The target was a DUF2846 domain-containing protein from Flavobacteriaceae.

Target sequence: MKNILVLLVILAQSTLAFAQPPLETSTVYFTRANALGALINFTYFDGEEAIGKFNGLGYFVYECEPGKHLFWARSENKSFVEAELQPGGTYLIDVVPKMGGLKASVRLIPVDVSDYKMKKIQKLVTKQEARTFSEEELAEIQTDMAEVIARGMENYEKMQEKGKDVKQLSPEMTISEDDLVFVKKSKK

Starting minibinder sequence: NKEELKELKSFVFTIFDDIDERIEEIRKNADSDLGFDVADFLEKQLAKMNTPVSLLFKKLEKQ

Co-folded model of the target and the binder:
């Protein structure tokens, strides 16, 4: 009888641990607020996983686990951001096209609330709805770009071996949802 | 020829990139909403030029 009560208490404690809510997800905005190169698709990844593809002005919202991520984008080149995300944090990566040189290119730029780009990004997010991607679309990208993904990960590994700097989206660069609201100043 | 077309394309789009950088400098240094509005207007004009020029180079590259 005594051992049965102890066992029941242990089992009850274990089930309470399983009933704990999961950790909050992290949220990342990828904003393409510059119309330069509007005909060119950029493809977006988290590590080996395709997370989006679109051209022109727009943005999408990516929810993921907190902690370490490798975000990158591909056009004719690849651009990488190492990220460390807080649980429940919201983050912003601006997507900057470049058209000159031998190839059109993409750059991923981590942004915080003090950046002068915030007003332009706020206008974009306020005026448009986020792009969305179906599971079928992401699966097609994943399949079609399998060699691109493998090469992207190899390129990143080579950058680490050479000690090249990779842009950082650090945990403190979190923003609030209010930071993404565009508010016109009233005139008198 | 093919090499000259590639060089012209690169030159033209480098000018577009330079103009875009100047527009961002205007936005970065703006003291008021006027500076932001000017930058937004110029960027819209740049985008209106960029798309037709890109299509033209696609056509020329097919010849």
């Amino acid at each position: 009888m005594k051992n049965i009560l102890v066992l029941l208490v242990i089992l009850a404690q274990s089930t309470l641990a399983f009933a704990q809510p999961p950790l909050e997800t992290s949220t990342v905005y990828f904003t393409r607020a510059n119309a330069l190169g509007a005909l060119i698709n950029f493809t977006y990844f988290d590590g080996e996983e395709a997370i989006g593809k679109f051209n022109g002005l727009g943005y999408f919202v990516y929810e993921c686990e907190p902690g370490k991520h490798l975000f990158w984008a591909r056009s004719e080149n690849k651009s990488f951001v190492e990220a460390e995300l807080q649980p429940g944090g919201t983050y912003l990566i601006d997507v900057v096209p470049k058209m000159g040189g031998l190839k059109a290119s993409v750059r991923l730029i981590p942004v915080d609330v003090s950046d002068y780009k915030m007003k332009k990004i706020q206008k974009l997010v306020t005026k448009q709805e986020a792009r969305t991607f179906s599971e079928e679309e992401l699966a097609e990208i994943q399949t079609d770009m399998a060699e691109v993904i493998a090469r992207g990960m190899e390129n990143y590994e080579k950058m680490q071996e050479k000690g090249k700097d990779v842009k950082q989206l650090s945990p403190e660069m979190t923003i609030s949802e209010d930071d993404l609201v565009f508010v016109k100043k009233s005139k008198k | 020829n093919k090499e000259e077309l590639k060089e012209l394309k690169s030159f033209v789009f480098t000018i577009f990139d330079d103009i875009d950088e100047r527009i961002e400098e205007i936005r970065k240094n703006a003291d008021s909403d006027l500076g932001f509005d000017v930058a937004d207007f110029l960027e819209k004009q740049l985008a209106k030029m960029n798309t037709p020029v890109s299509l033209l180079f696609k056509k020329l590259e097919k010849q």

All structures and effects described here were computed, and none was measured in an experiment.

## Design 1: D20N and S54T

The replacements D20N in the binder's first helix and S54T in its second increased predicted affinity. Asn20 kept the aspartate's hydrogen bond to target Asn34 and its contact with Leu36, without the negative charge. Thr54, a methyl group larger than serine, settled against target Leu39, which Ser54 had only grazed. Binder Phe16 also gained contact with target Leu36. Either replacement could have helped, and both entered the running best.

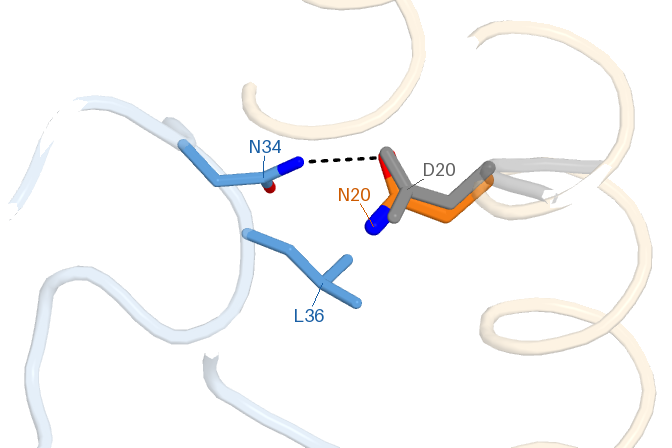
D20N beside target Asn34 and Leu36, with the old side chain in gray, the new one in orange and the target's residues in blue. In every panel, a dashed line is a polar contact in that particular model; the description keeps to bonds found in a majority of the models.

## Design 2: E24D, F36N and E43L

Combining E24D in the first helix with F36N and E43L in the second sharply decreased predicted affinity. Glu24 and Glu43 had both formed salt bridges with target Lys120, while Phe36 had rested on Lys119. The variant could not be placed reliably on the target, so its contacts were unknown, but shortening one acid and removing the other may have left Lys120 poorly paired.

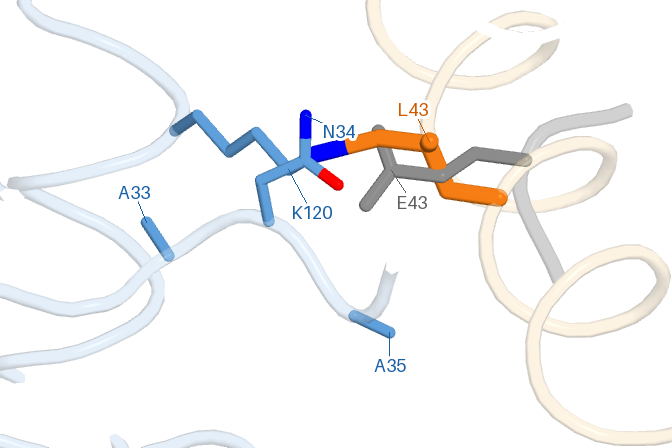
E43L with target Ala33, Asn34, Ala35 and Lys120.

## Design 3: K9M, E43H and L46H

With K9M, E43H and L46H, the binder was predicted to bind far more weakly. In the running best, first-helix Lys9 hydrogen-bonded to the backbone of target Leu102. On the second helix, Glu43 bridged target Ala35 and Lys120, and Leu46 lay against Leu36. No dependable model of the new complex emerged, though polar histidine rings plausibly fitted badly against the target loop carrying Ala35 and Leu36.

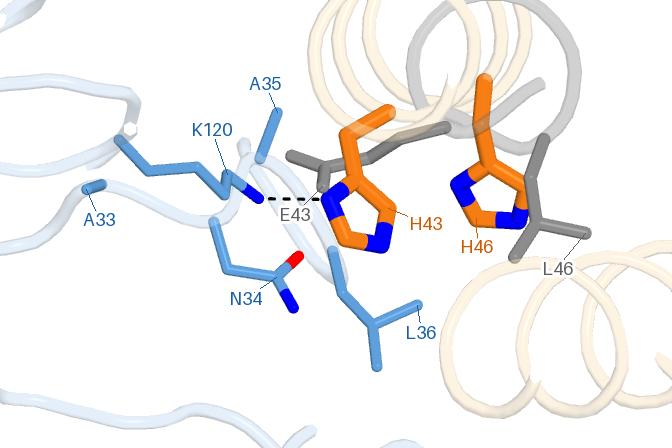
E43H and L46H near target Asn34, Ala35, Leu36 and Lys120.

## Design 4: K9L, S10H and F13L

Three first-helix replacements, K9L, S10H and F13L, lowered predicted affinity. His10 hydrogen-bonded to the backbone of target Gly100 and Gly101, but Leu9 lost the lysine's bond to Leu102, and Leu13 hardly reached Met99, where the phenylalanine ring had rested. The binder's Phe16 also left Leu36, and its Glu24 lost the salt bridge to Lys120. Those losses apparently outweighed the gains.

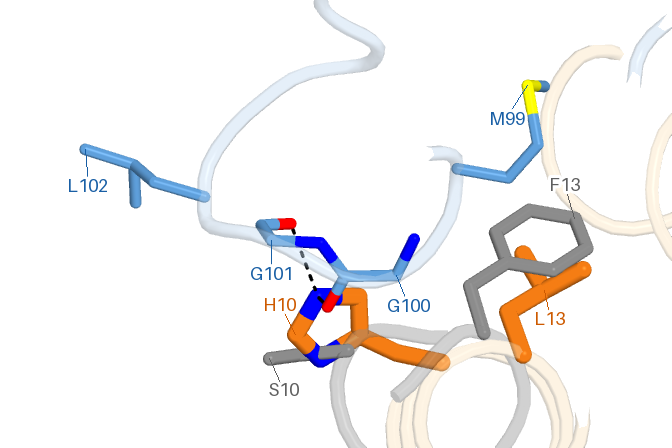
S10H and F13L alongside target Met99, Gly100, Gly101 and Leu102.

## Design 5: K6R and A47G

The design carrying K6R and A47G was predicted to bind more weakly. Early in the first helix, Arg6 touched target Leu102 as lysine had. In the second, Gly47 lacked the methyl group that had met target Ala35. Losing that contact and adding a flexible glycine to a helix might have been costly, but the two replacements were not separated here.

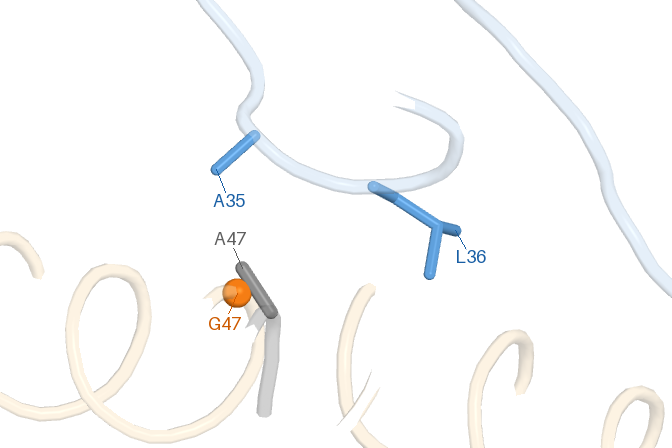
A47G opposite target Ala35 and Leu36.

## Design 6: T14V, D33Q and D40Y

Together, T14V, D33Q and D40Y caused a large decrease in predicted affinity. First-helix Val14 made fuller contact with target Gly100, but the second helix gave up salt bridges: Gln33 only hydrogen-bonded to target Lys119, and Tyr40 merely leaned on Lys123. Binder Glu43 also lost its hold on Ala35. Neutral side chains were probably poor substitutes for acids facing these positively charged lysines.

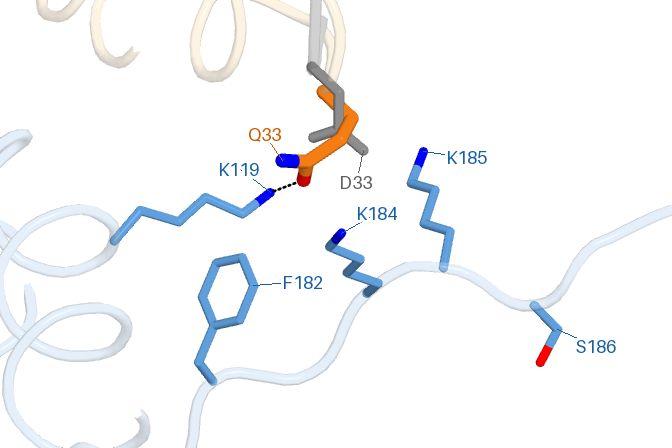
D33Q among target Lys119, Phe182, Lys184, Lys185 and Ser186.

## Design 7: F13Y, E43Q and A47V

After F13Y, E43Q and A47V, predicted affinity decreased. Tyr13 and Val47 preserved the contacts with target Met99 and Ala35, respectively. Gln43 still touched target Asn34 but had neither the glutamate's hydrogen bond to the Ala35 backbone nor its salt bridge to Lys120. Binder Glu24 lost its bridge to that lysine too, making the missing polar contacts a plausible cause.

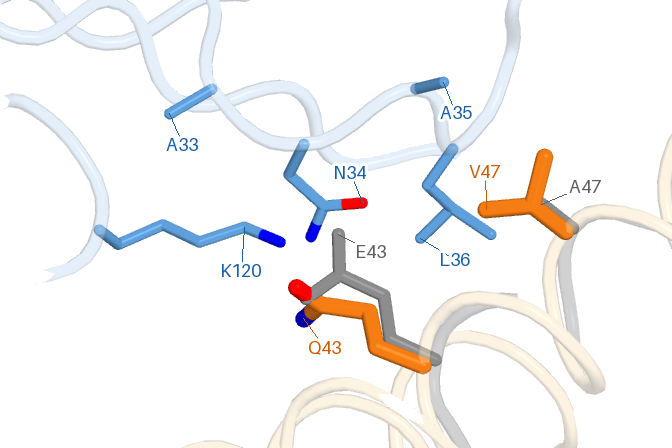
E43Q and A47V with target Asn34, Ala35, Leu36 and Lys120.

## Design 8: R22A, E43N and T51S

The combination of R22A, E43N and T51S was predicted to bind more tightly. Position 22 in the first helix had no lasting target contact before or after, and second-helix Ser51 met target Leu39 as threonine had. Asn43 gave up the salt bridge to Lys120, yet kept the hydrogen bond to the Ala35 backbone and added one to Asn34. Binder Asp33 also gained a bond to the backbone of target Lys185.

A short amide, able to both donate and accept hydrogen bonds, may have suited the Asn34 loop better than the longer glutamine did, although E43N was never tested alone. All three replacements joined the running best.

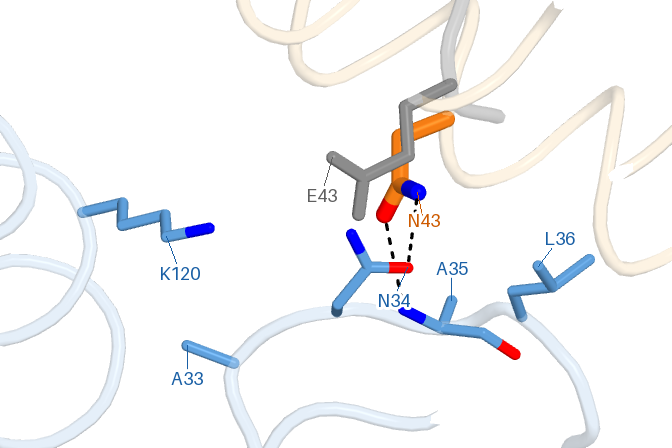
E43N next to target Asn34, Ala35, Leu36 and Lys120.

## Design 9: V38L and P52A

Adding V38L and P52A to the new running best left predicted affinity about the same. Neither second-helix position engaged the target consistently, with either side chain. Alanine usually suits a helix better than proline, and binder Asn50 gained contact with target Met99, but no clear benefit followed and the pair was not kept.

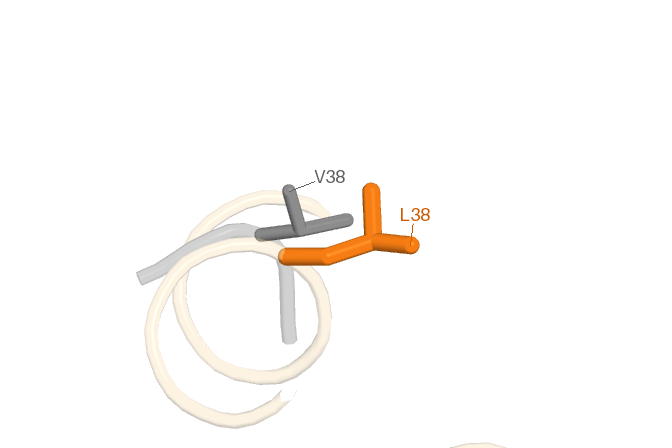
V38L, with no target residue near enough to be drawn.

## Design 10: F13V and F16W

The first-helix pair F13V and F16W greatly reduced predicted affinity. Phe13 and Phe16 had provided hydrophobic partners for target Met99 and Leu36, respectively. Valine may have been too short to reach, or tryptophan too bulky to fit, but the modelled complex was too uncertain to tell.

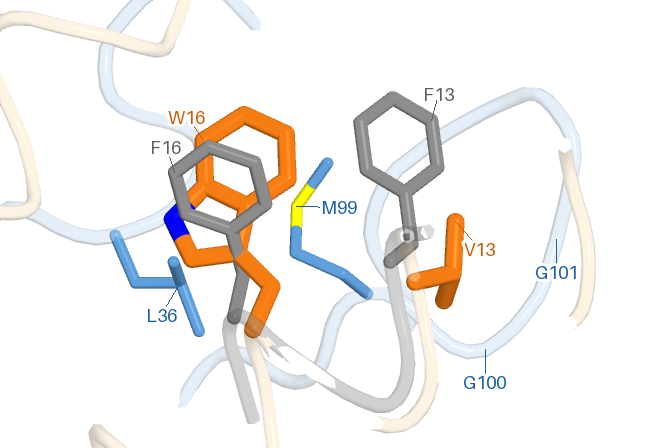
F13V and F16W with target Leu36, Met99, Gly100 and Gly101.

## Design 11: N20Y, F36E and K44F

A design with N20Y, F36E and K44F was predicted to bind more weakly. Tyr20 touched target Asn34 and Leu36 but lacked the asparagine's hydrogen bond. Phe36 had nestled among target Lys119, Lys120, Lys123 and Phe182, whereas Glu36 only touched Lys119 and formed a salt bridge with Lys123. Second-helix Phe44 found no stable partner. The new bridge seemingly could not offset the losses, which included binder Glu21's pairing with Lys98 and Asn43's bond to Ala35.

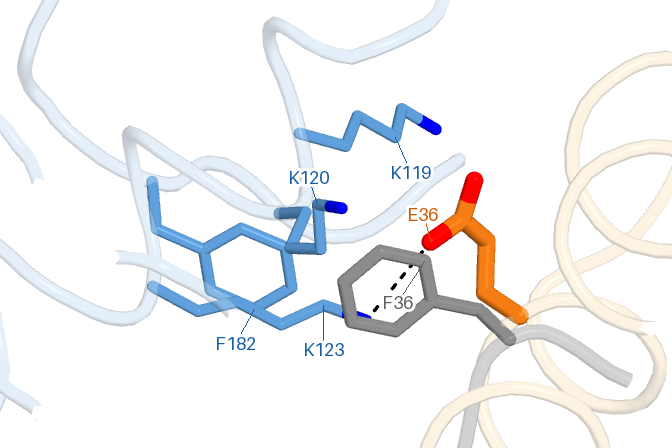
F36E among target Lys119, Lys120, Lys123 and Phe182.

## Design 12: F16Y and K28I

With F16Y and K28I in the first helix, predicted affinity fell steeply. Phe16 had contacted target Leu36, and Lys28 had lain against Tyr116. The variant had no trustworthy placement from which to read new contacts. Tyrosine's hydroxyl might have been unwelcome beside leucine, or branched isoleucine might have lacked the reach of lysine.

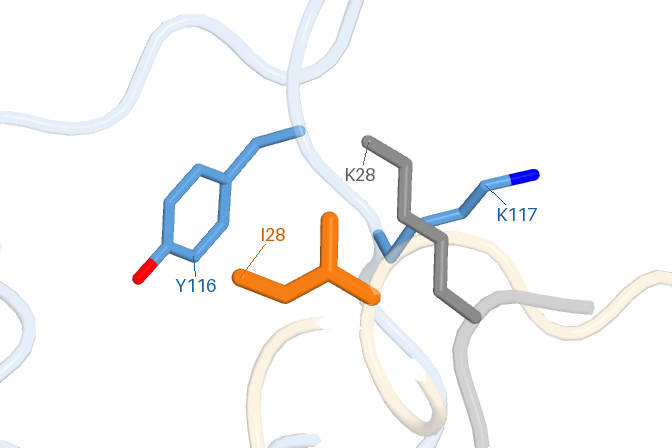
K28I near target Tyr116 and Lys117.

## Design 13: F36L and A47G

The second-helix replacements F36L and A47G made little difference to predicted affinity. Of the phenylalanine's target partners, Leu36 retained only Lys119, and Gly47 scarcely met Ala35. Binder Glu21 and Asp33 lost their salt bridges, while Asn43 gained packing against target Asn34. The contacts did not explain this tolerance, which also cautioned against blaming glycine alone for design 5. The running best stayed unchanged.

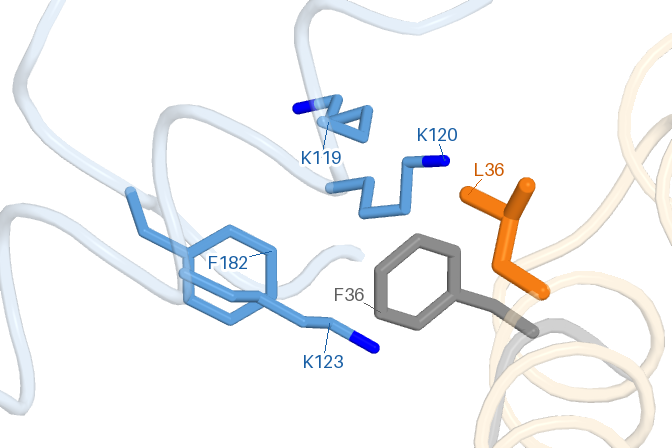
F36L with target Lys119, Lys120, Lys123 and Phe182.

## Design 14: K28R and V38L

Carrying K28R and V38L, the binder was predicted to bind about as tightly as before. Arg28 lay against target Tyr116 just as lysine had, consistent with both having long, flexible, positive side chains. Leu38 again made no lasting target contact. Neither replacement was carried forward.

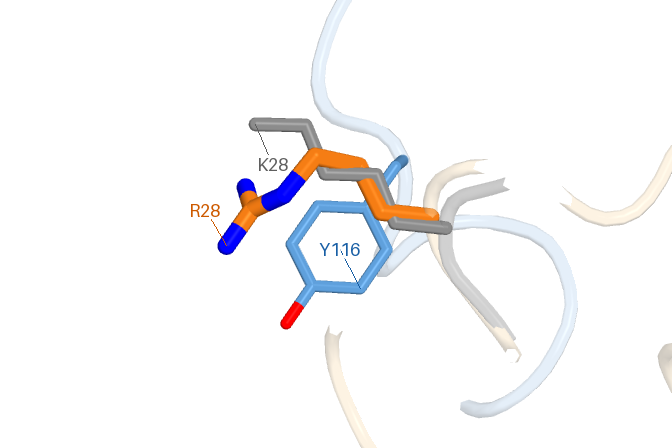
K28R beside target Tyr116.

## Design 15: F36Y and D40G

Introducing F36Y and D40G, a turn apart on the second helix, strongly decreased predicted affinity. Glycine removed the acid that had paired with target Lys123 and may have loosened the helix. Tyrosine added a hydroxyl where Phe36 had fitted among the target's lysines and Phe182. Either could have contributed, and the variant's position on the target remained uncertain.

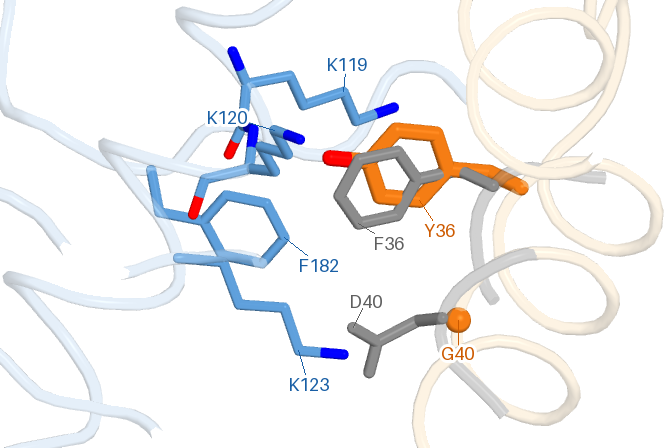
F36Y and D40G laid onto the earlier design's pose, with target Lys119, Lys120, Lys123 and Phe182.

## Design 16: D17E and L46E

The D17E and L46E design was predicted to bind much more weakly. First-helix Asp17 had hydrogen-bonded to the backbone of target Met99 and Gly100. The longer Glu17 gained a salt bridge with Lys98 but lost the Gly100 bond. Meanwhile, Glu46 only brushed target Leu36, and binder Phe16 and Asn50 lost contact with it as well. Placing a charge beside that leucine probably disrupted the hydrophobic cluster, though D17E may have shared the blame.

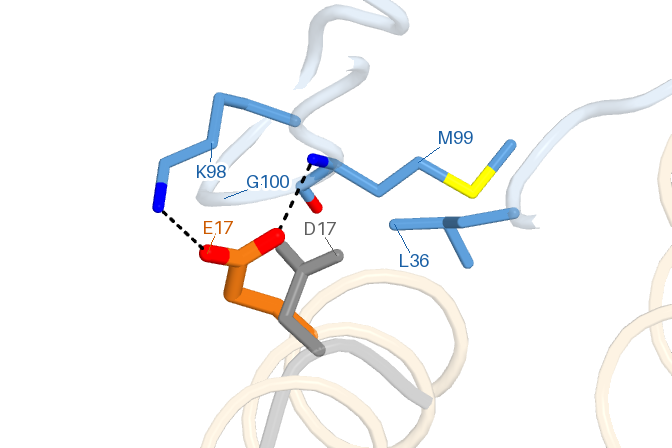
D17E with target Leu36, Lys98, Met99 and Gly100.

## Design 17: K6R, K28R and K58E

Replacing three lysines through K6R, K28R and K58E left predicted affinity essentially unchanged. Arg28 preserved the contact with target Tyr116. Positions 6 and 58, near the binder's ends, had no regular target partner before or after, which may explain why even a charge reversal mattered little. None was kept.

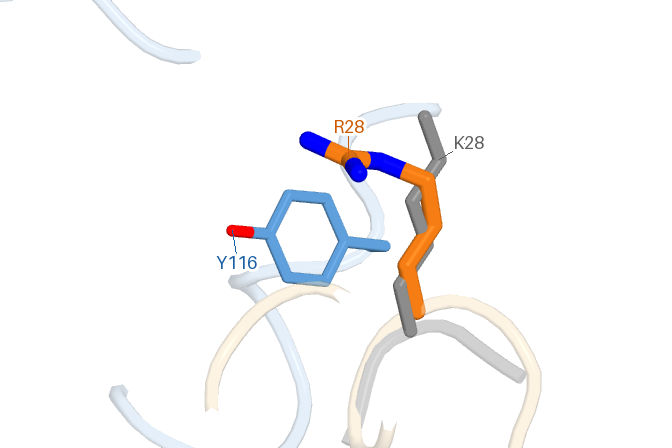
K28R and its target neighbour Tyr116.

## What this target wants from a binder

The best design overall was design 8, which carried D20N, R22A, E43N, T51S and S54T and was predicted to bind far more tightly than the starting minibinder.

Final sequence: NKEELKELKSFVFTIFDDINEAIEEIRKNADSDLGFDVADFLNKQLAKMNSPVTLLFKKLEKQ

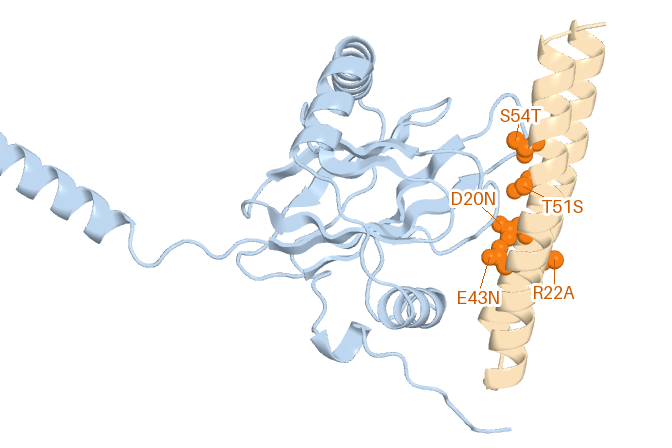
The whole final complex, with the target in pale blue, the binder in pale orange and the side chains that differ from the start as orange spheres.

Because replacements always came in groups, the preferences of single positions remained inferences. Against the target's loops, the predictions favored hydrophobic binder side chains: Phe13 on Met99, Phe16 and Leu46 on Leu36, and Leu55 on Leu39. Beside these, they favored short polar groups, with binder Asp17 bonding to the Met99 and Gly100 backbone, Asn20 to Asn34, and Asn43 to Asn34 and the Ala35 backbone.

Facing the target's lysines, the favored design kept acids, pairing binder Glu21 with Lys98, Glu24 with Lys120, Asp33 with Lys119 and Asp40 with Lys123, although not every salt bridge proved essential. Binder position 36 accepted phenylalanine or leucine against the lysines, and position 28 accepted lysine or arginine against Tyr116.

The predictions argued against smaller side chains at binder position 13, larger rings at 16, more polar residues at 36 or 46, and removing the acid at 40. They favored keeping the packing around target Leu36 and Met99 intact, with compact hydrogen-bonding side chains alongside it.